Interviewer: The target is a DUF7683 domain-containing protein from Tellurirhabdus, possibly just one domain of it: MALDTEDPGPIQRVVSVFEKESSQFVKLIPLQHFSLEKYKATFDVPANDPSMHEFYEISPEHMPLFRDENIGFAFDEHIYYVECARIEKESSA

The starting binder is a nanobody: QVQLQESGGGLVQAGGSLRLSCAVSGITISGYFMYWYRQAPGKQRELVAIISSFGATKYADSAKGRFTISRDNTKNTVYLQMDNLKPEDTAVYYCNARSIYGDYWGQGTQVTVSS

Predicted complex (target, then binder):
């Protein structure tokens, strides 16, 4: 599995799924084929977020990016975001 | 053992302010999306605010302009500043930490806004 190597330090790219009407969280889906270059070519990424650390809502025109991801989109029921999380190997407080 | 401990709730008059805190142990919040949810009696739990591990925020429509989520990774703590409170904000407020590694909830703190 190819990992995203363009980010500053260890990160995980995910899709977050929320119920459209209630905004209740449904699940996180790890992205297996994230490419910063391809995603920036598709989403309107502002200049102050060059590494896509913000939330990016997925809409039907973005579907070509996700064809190799095993995600069953149901836009009439759910809202989806591409999100970024840091990877922490050890808990320390 | 992961623990999320909410505090700062209480009784407040309409128009008042409260600051909720969520102190976290057992994980480092820098790798987590942090959320505030609330649940009023007889209603489904609803999202209030999200803050990403990089500080990006999103708010429910009911919270926009009145509530501010923030995080302090050095104190391993998340906050919800609530201003201009209304009786409909009365609920138990929950802190939630989420990543691909875990989904952890606090026990909640009661906020009661009197008219």
């Amino acid at each position: 599995m190819a990992l995203d190597t363009e980010d500053p330090g260890p990160i995980q790219r995910v899709v977050s799924v929320f119920e459209k009407e209630s905004s209740q969280f449904v699940k996180l889906i790890p992205l297996q084929h994230f490419s910063l270059e391809k995603y920036k070519a598709t989403f309107d990424v502002p200049a102050n977020d060059p590494s896509m650390h913000e939330f990016y809502e997925i809409s039907p025109e973005h579907m070509p990016l996700f064809r190799d991801e095993n995600i069953g989109f149901a836009f009439d029921e759910h809202i989806y975001y591409v999100e970024c999380a840091r990877i922490e190997k050890e808990s320390s407080a | 053992q992961v623990q999320l401990q909410e505090s700062g709730g209480g009784l407040v008059q309409a128009g008042g302010s409260l600051r909720l805190s969520c102190a976290v142990s057992g994980i480092t919040i820098s790798g987590y999306f942090m959320y505030w949810y609330r649940q009023a009696p007889g209603k489904q739990r609803e999202l209030v605010a999200i803050i990403s591990s990089f500080g990006a925020t999103k708010y429910a429509d009911s919270a926009k302009g009145r509530f501010t989520i923030s995080r302090d990774n050095t104190k391993n703590t998340v906050y919800l500043q609530m201003d201009n409170l209304k009786p409909e904000d009365t609920a138990v407020y929950y802190c939630n930490a989420r990543s691909i590694y875990g989904d952890y909830w606090g026990q909640g703190t009661q906020v009661t806004v009197s008219s």

Numbering is sequential along each chain rather than by an antibody scheme. How does the design sit?

Designer: Every structure and outcome here is a computed prediction, not a measurement. The binder's CDR2 lies against the target's F18, F55, Y81 and C84 to R86. CDR1 reaches the target's V14, E83, A85 and E88, and CDR3 meets its Q12, F25 and I87. The framework adds contacts around the target's S23 and Q24. Each mutant is compared with the parent, the best design so far.

Interviewer: Does S52P improve binding over the parent?

Designer: No, predicted binding declines. The binder's S52, in CDR2, rests against the target's F55, and the mutant has no reliable placement on the target. Proline restricts the backbone and removes an amide hydrogen, so it may distort the loop.

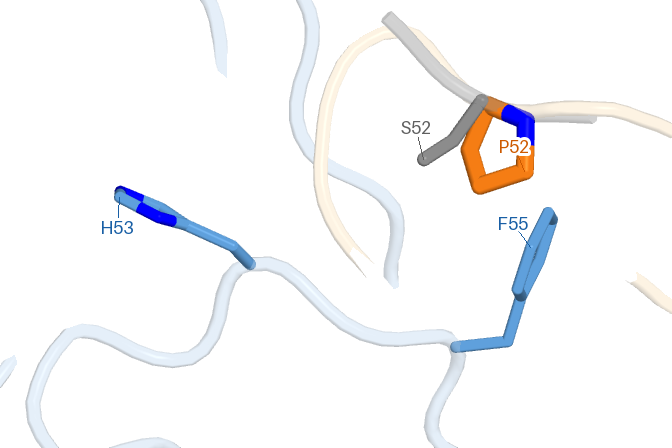
S52P laid onto the parent's pose near the target's H53 and F55, with the old side chain gray, the new one orange and target residues blue. Each close-up shows one of several predicted models, with close polar atoms joined by dashes; the text follows the consensus of the predictions, so the two can differ.

Interviewer: Does R98A leave binding better or worse?

Designer: Worse, by prediction. The binder's R98, in CDR3, lies against the target's F25, and with alanine the complex becomes uncertain. Arginine's long, flat-ended side chain suits an aromatic ring, which a methyl group probably cannot reach.

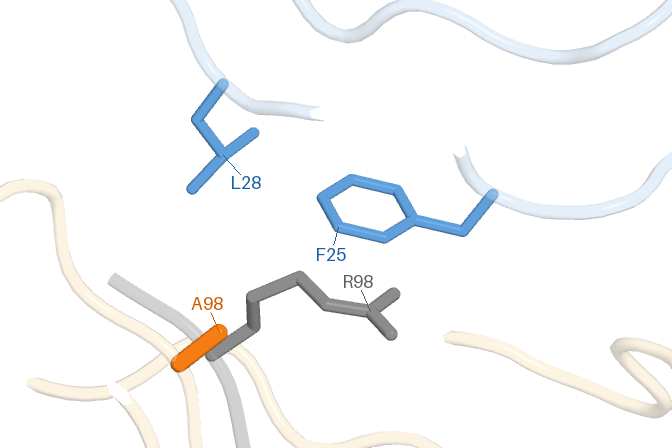
R98A with the target's F25 and L28.

Interviewer: Would the binder hold on more firmly with G26L?

Designer: No, it is expected to hold about as firmly, so the parent stays. Neither glycine nor leucine at this CDR1 position makes lasting contact with the target.

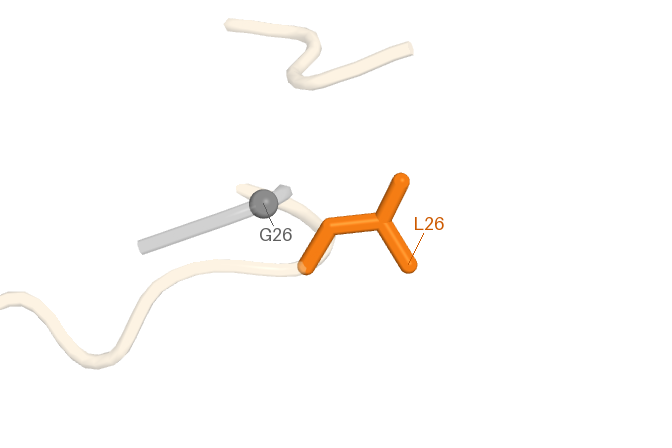
G26L, with no target residue close enough to be drawn.

Interviewer: Is Y101V favourable for binding?

Designer: It is predicted to be neutral and is not kept. Valine gives up this CDR3 tyrosine's contact with the target's I87, while the binder's neighbouring I100 picks up the target's V14 and L28. The loss and gain may cancel.

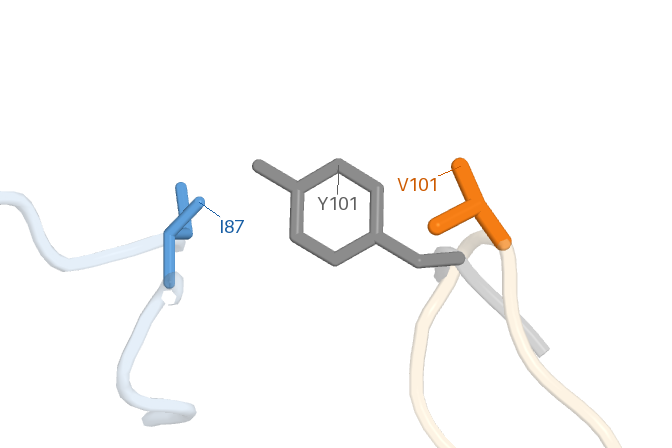
Y101V beside the target's I87.

Interviewer: Is the F54M mutant a stronger or weaker binder?

Designer: Neither, it is modelled as on a par, and phenylalanine stays. The binder's F54, in CDR2, nestles among the target's I11, H53, C84, A85 and R86. Methionine keeps H53, C84 and R86, so another large hydrophobic side chain apparently serves.

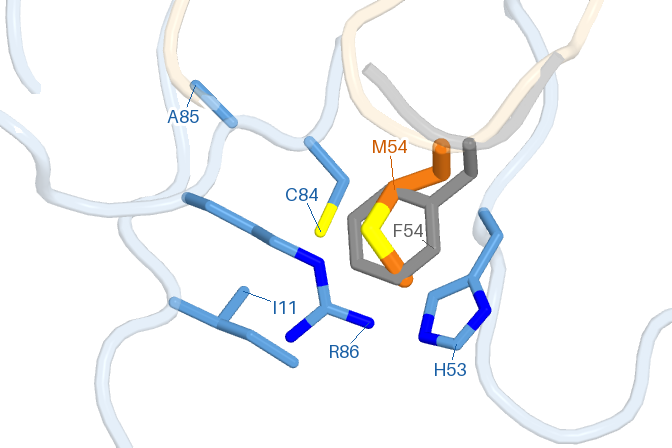
F54M among the target's I11, H53, C84, A85 and R86.

Interviewer: Does I50M + S53Y + R98W improve binding?

Designer: No, computed binding declines, and the arrangement of the complex is in doubt. In the parent, I50 touches the target's F18 and F55, S53 hydrogen bonds to the backbone of its R86, and R98 meets its F25. Bulkier replacements may crowd these sites, but no single mutation can be blamed.

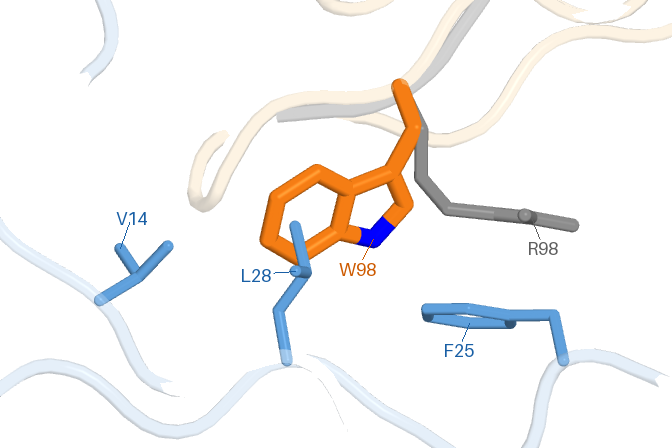
R98W laid onto the parent's pose near the target's V14, F25 and L28.

Interviewer: Tell me whether the F33E mutant binds the target better or worse than the parent.

Designer: Better, in the prediction, and this becomes the parent. The binder's F33, in CDR1, lies against the target's V14, E83 and A85. Glutamate gives that up and puts a negative charge near E83, so its own contacts do not explain the gain. Elsewhere, the binder's Y35 gains the target's F25, I100 gains its L28, and the backbone of S53 hydrogen bonds to its R86. Removing the ring may let the surfaces settle differently.

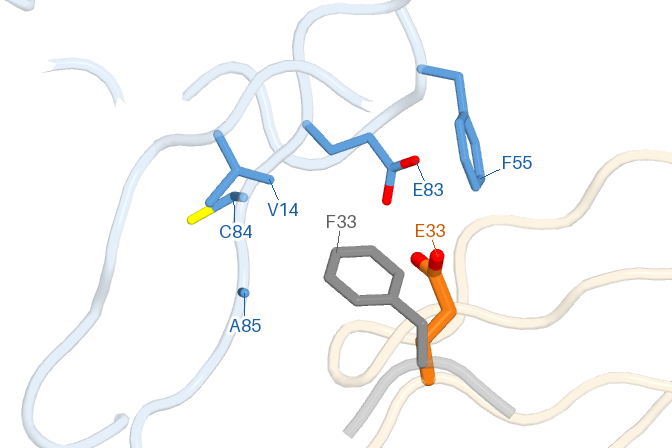
F33E with the target's V14, F55, E83, C84 and A85.

Interviewer: Would Y35K give a firmer hold?

Designer: No, a far looser one is predicted, with no dependable binding position. The binder's Y35, in CDR1, now lies against the target's F25. Lysine probably replaces good ring-to-ring contact with a charge that is costly to bury.

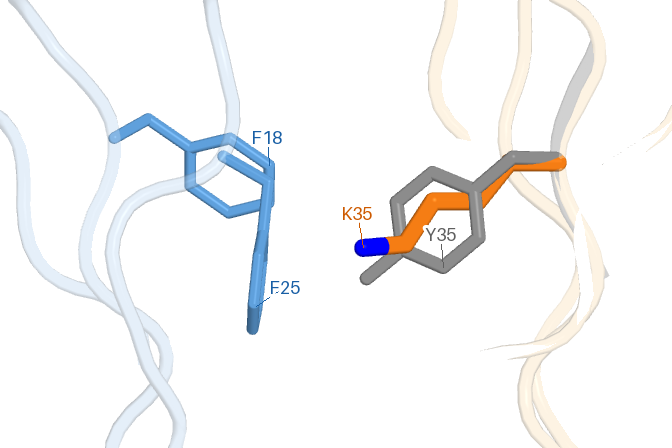
Y35K laid onto the parent's pose near the target's F18 and F25.

Interviewer: Is I50M favourable by itself?

Designer: No, it is computed to be unfavourable. Methionine keeps this CDR2 position's contact with the target's F18 and adds F55, but the binder's Y35 loses the target's F25. The longer side chain may gain its contact at a neighbour's expense.

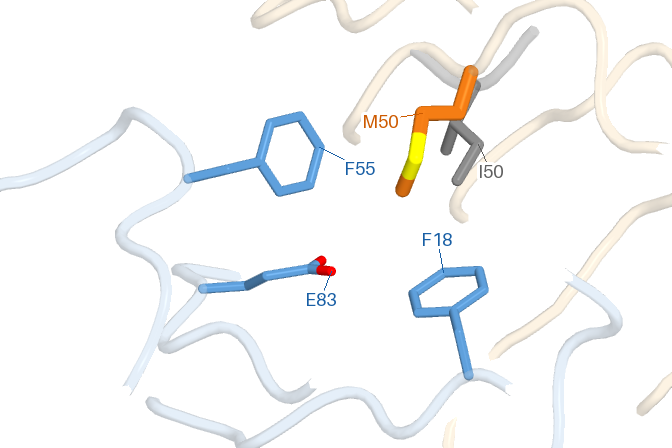
I50M with the target's F18, F55 and E83.

Interviewer: Is the G31Y mutant stronger or weaker?

Designer: Stronger, as modelled, so it is the new parent. This CDR1 glycine only grazes the target's R86 and E88, whereas tyrosine lies along R86, I87 and E88. The binder's Y101 also gains contact with E88 and a hydrogen bond to its backbone, though I100 loses the target's L28. The ring presumably covers surface that glycine leaves bare.

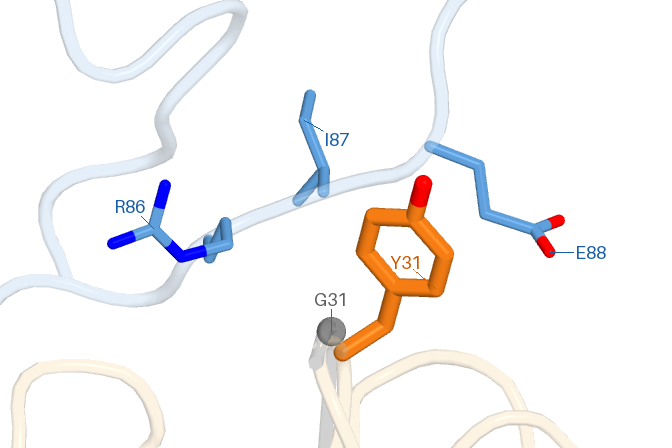
G31Y against the target's R86, I87 and E88.

Interviewer: Does I100L improve on that parent?

Designer: Yes, predicted binding improves, and the mutation is carried forward. This CDR3 isoleucine merely brushes the target's L28 and I87, while leucine settles against its Q12, V14, L28 and P30. The binder's Y101 loses its packing against the target's E88. Leucine branches farther from the backbone, which seems to suit this mostly hydrophobic patch.

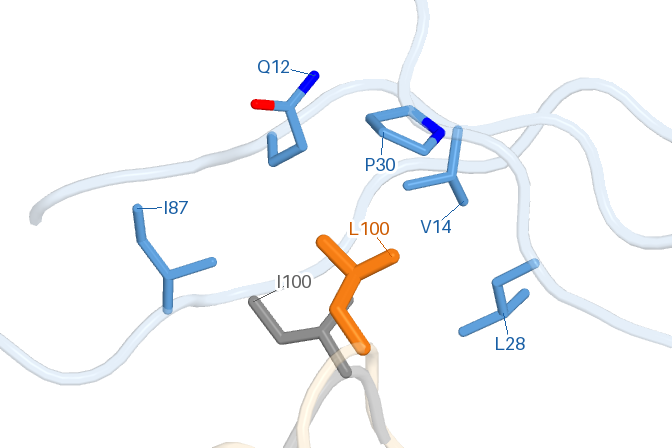
I100L with the target's Q12, V14, L28, P30 and I87.

Interviewer: Is binding better or worse with F54T?

Designer: Far worse, the prediction says. The binder's F54 now contacts the target's P8 as well as I11, H53, C84, A85 and R86. Threonine just skims I11, C84 and R86. Unlike methionine, it is probably too short and polar to fill the site.

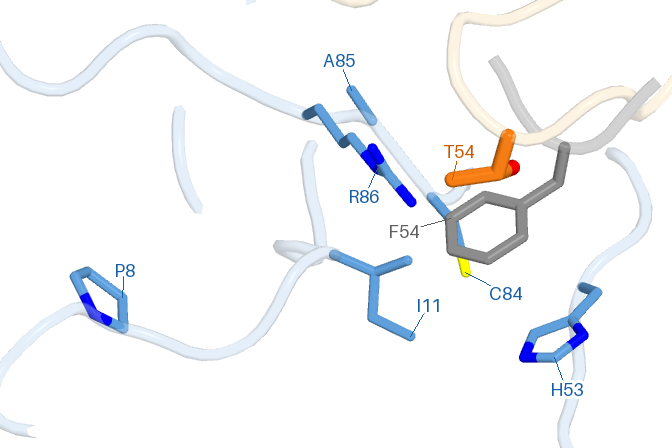
F54T among the target's P8, I11, H53, C84, A85 and R86.

Interviewer: Would S30D make the binder hold more firmly?

Designer: No, the expected hold is about the same, so the parent stands. Serine and aspartate at this CDR1 position both make only glancing contact with the target's R86. Opposite charges are near each other, but no salt bridge appears.

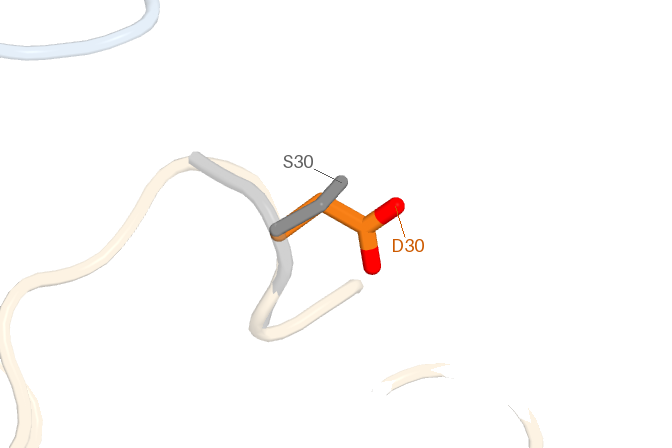
S30D, with no target residue near enough to be drawn.

Interviewer: Is Y31F + S99V + L100I a favourable combination?

Designer: No, it is predicted to be very unfavourable. F31 keeps the tyrosine's contacts, and V99 in CDR3, like serine, scarcely meets the target's L28. I100 retains the target's Q12, V14 and P30 but loses L28, and the binder's S53 loses its backbone hydrogen bond to the target's R86. Adjacent residues that branch close to the backbone might strain CDR3, but this mutant cannot separate the causes.

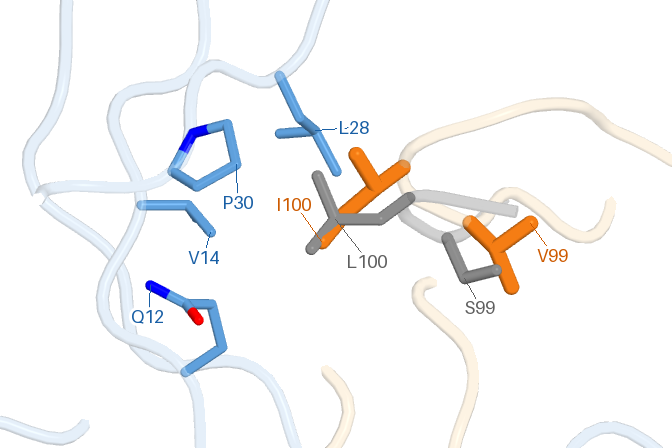
L100I and S99V with the target's Q12, V14, L28 and P30.

Interviewer: Is Y31F alone stronger or weaker?

Designer: Neither, its computed binding is about level, and tyrosine stays. Both rings lie along the target's R86, I87 and E88, so the hydroxyl seems dispensable. That points toward the CDR3 mutations as the trouble in the previous mutant.

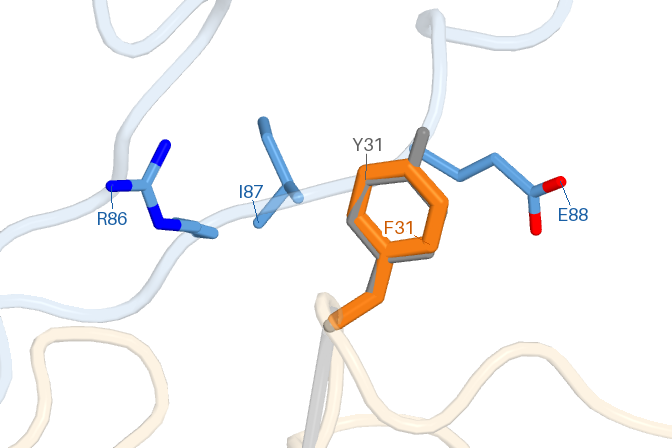
Y31F against the target's R86, I87 and E88.

Interviewer: Does K58G improve binding?

Designer: No, predicted binding falls sharply. The binder's K58, in CDR2, stretches across the target's F55 and Y81 and hydrogen bonds to Y81. Glycine keeps only a faint touch on F55. It probably leaves those rings uncovered and may also loosen the backbone.

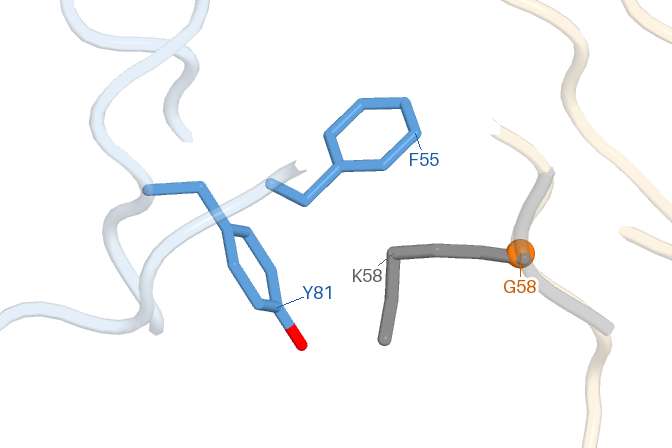
K58G with the target's F55 and Y81.

Interviewer: Does F54D + K58R + S99G leave binding better or worse?

Designer: Far worse, as modelled, and the mutant has no trustworthy position on the target. Aspartate puts a short, charged group where the binder's F54 has its broad contacts, making it a likely suspect given F54T. But arginine also replaces the lysine against the target's F55 and Y81, and glycine may loosen CDR3, so the blame is unresolved.

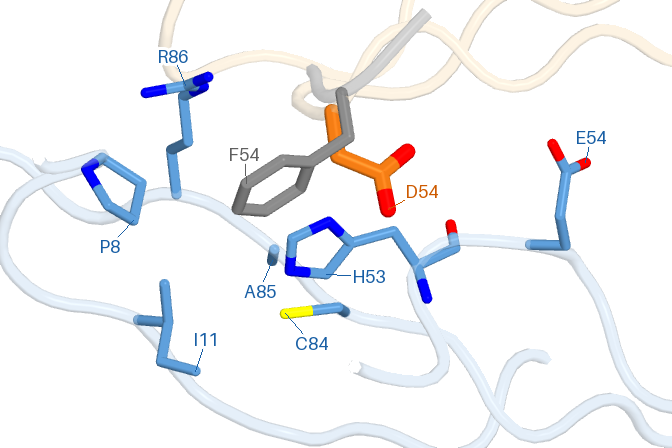
F54D laid onto the parent's pose near the target's P8, I11, H53, E54, C84, A85 and R86.

Interviewer: Would S30D + K58L + S99N give a firmer hold?

Designer: Yes, a firmer one is predicted, and all three are kept. L58 stays against the target's F55 and Y81 without lysine's hydrogen bond, suggesting that hydrocarbon contact is what those rings need. D30 and N99 remain at the fringes of the target's R86 and L28 respectively, and the binder's L100 loses the target's Q12. S30D alone looks neutral, but K58L and S99N are never tested singly, so the credit belongs to the combination.

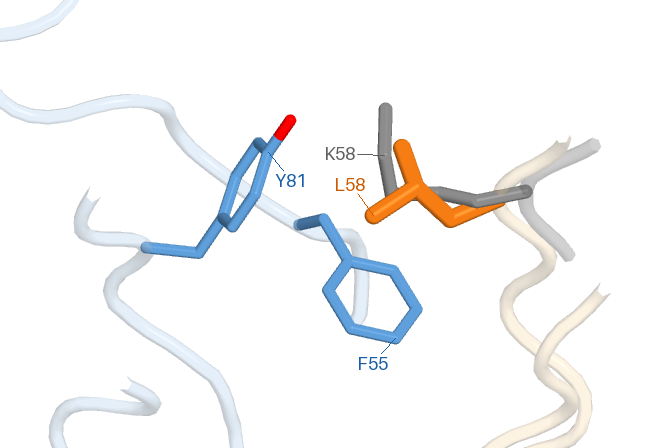
K58L against the target's F55 and Y81.

Interviewer: Which design is best overall?

Designer: That last mutant, which carries S30D + G31Y + F33E + K58L + S99N + I100L: QVQLQESGGGLVQAGGSLRLSCAVSGITIDYYEMYWYRQAPGKQRELVAIISSFGATLYADSAKGRFTISRDNTKNTVYLQMDNLKPEDTAVYYCNARNLYGDYWGQGTQVTVSS

Its predicted binding is far better than the starting design's, and its interface is modelled with confidence. The binder's E33 now touches the target's F55, while still lying near the like-charged E83.

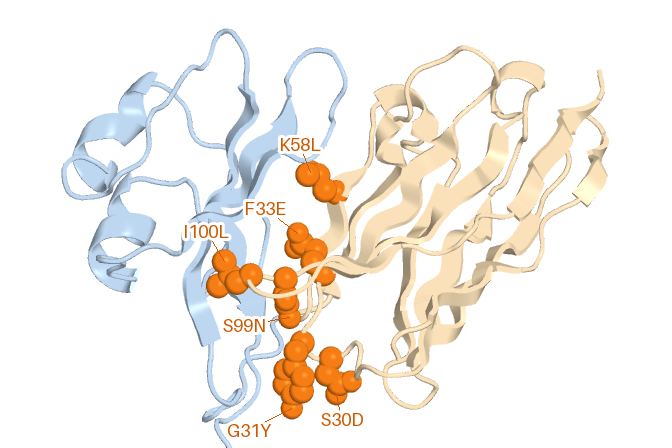
The whole final complex, with the target pale blue, the binder pale orange and the side chains that differ from the start as orange spheres.

Interviewer: What does this target want from a binder?

Designer: The predictions favor well-fitted hydrophobic and aromatic contacts. On the binder, position 54 wants a large nonpolar side chain for the site around the target's H53, C84 and R86. Position 31 wants a ring along the target's R86 to E88, and position 100 favors leucine against its V14, L28 and P30. Position 58 needs enough hydrocarbon to cover the target's F55 and Y81.

The predictions also favor keeping the binder's Y35, I50, S52 and R98 against the target's aromatic cluster of F18, F25 and F55, and S53 hydrogen bonded to its R86. Glutamate is preferred to phenylalanine at binder position 33, for unclear reasons, while the changes tried singly at 26, 30 and 101 matter little.

They argue against proline at 52, lysine at 35, methionine at 50, and short side chains at 54, 58 or 98, where the binder appears to need its reach.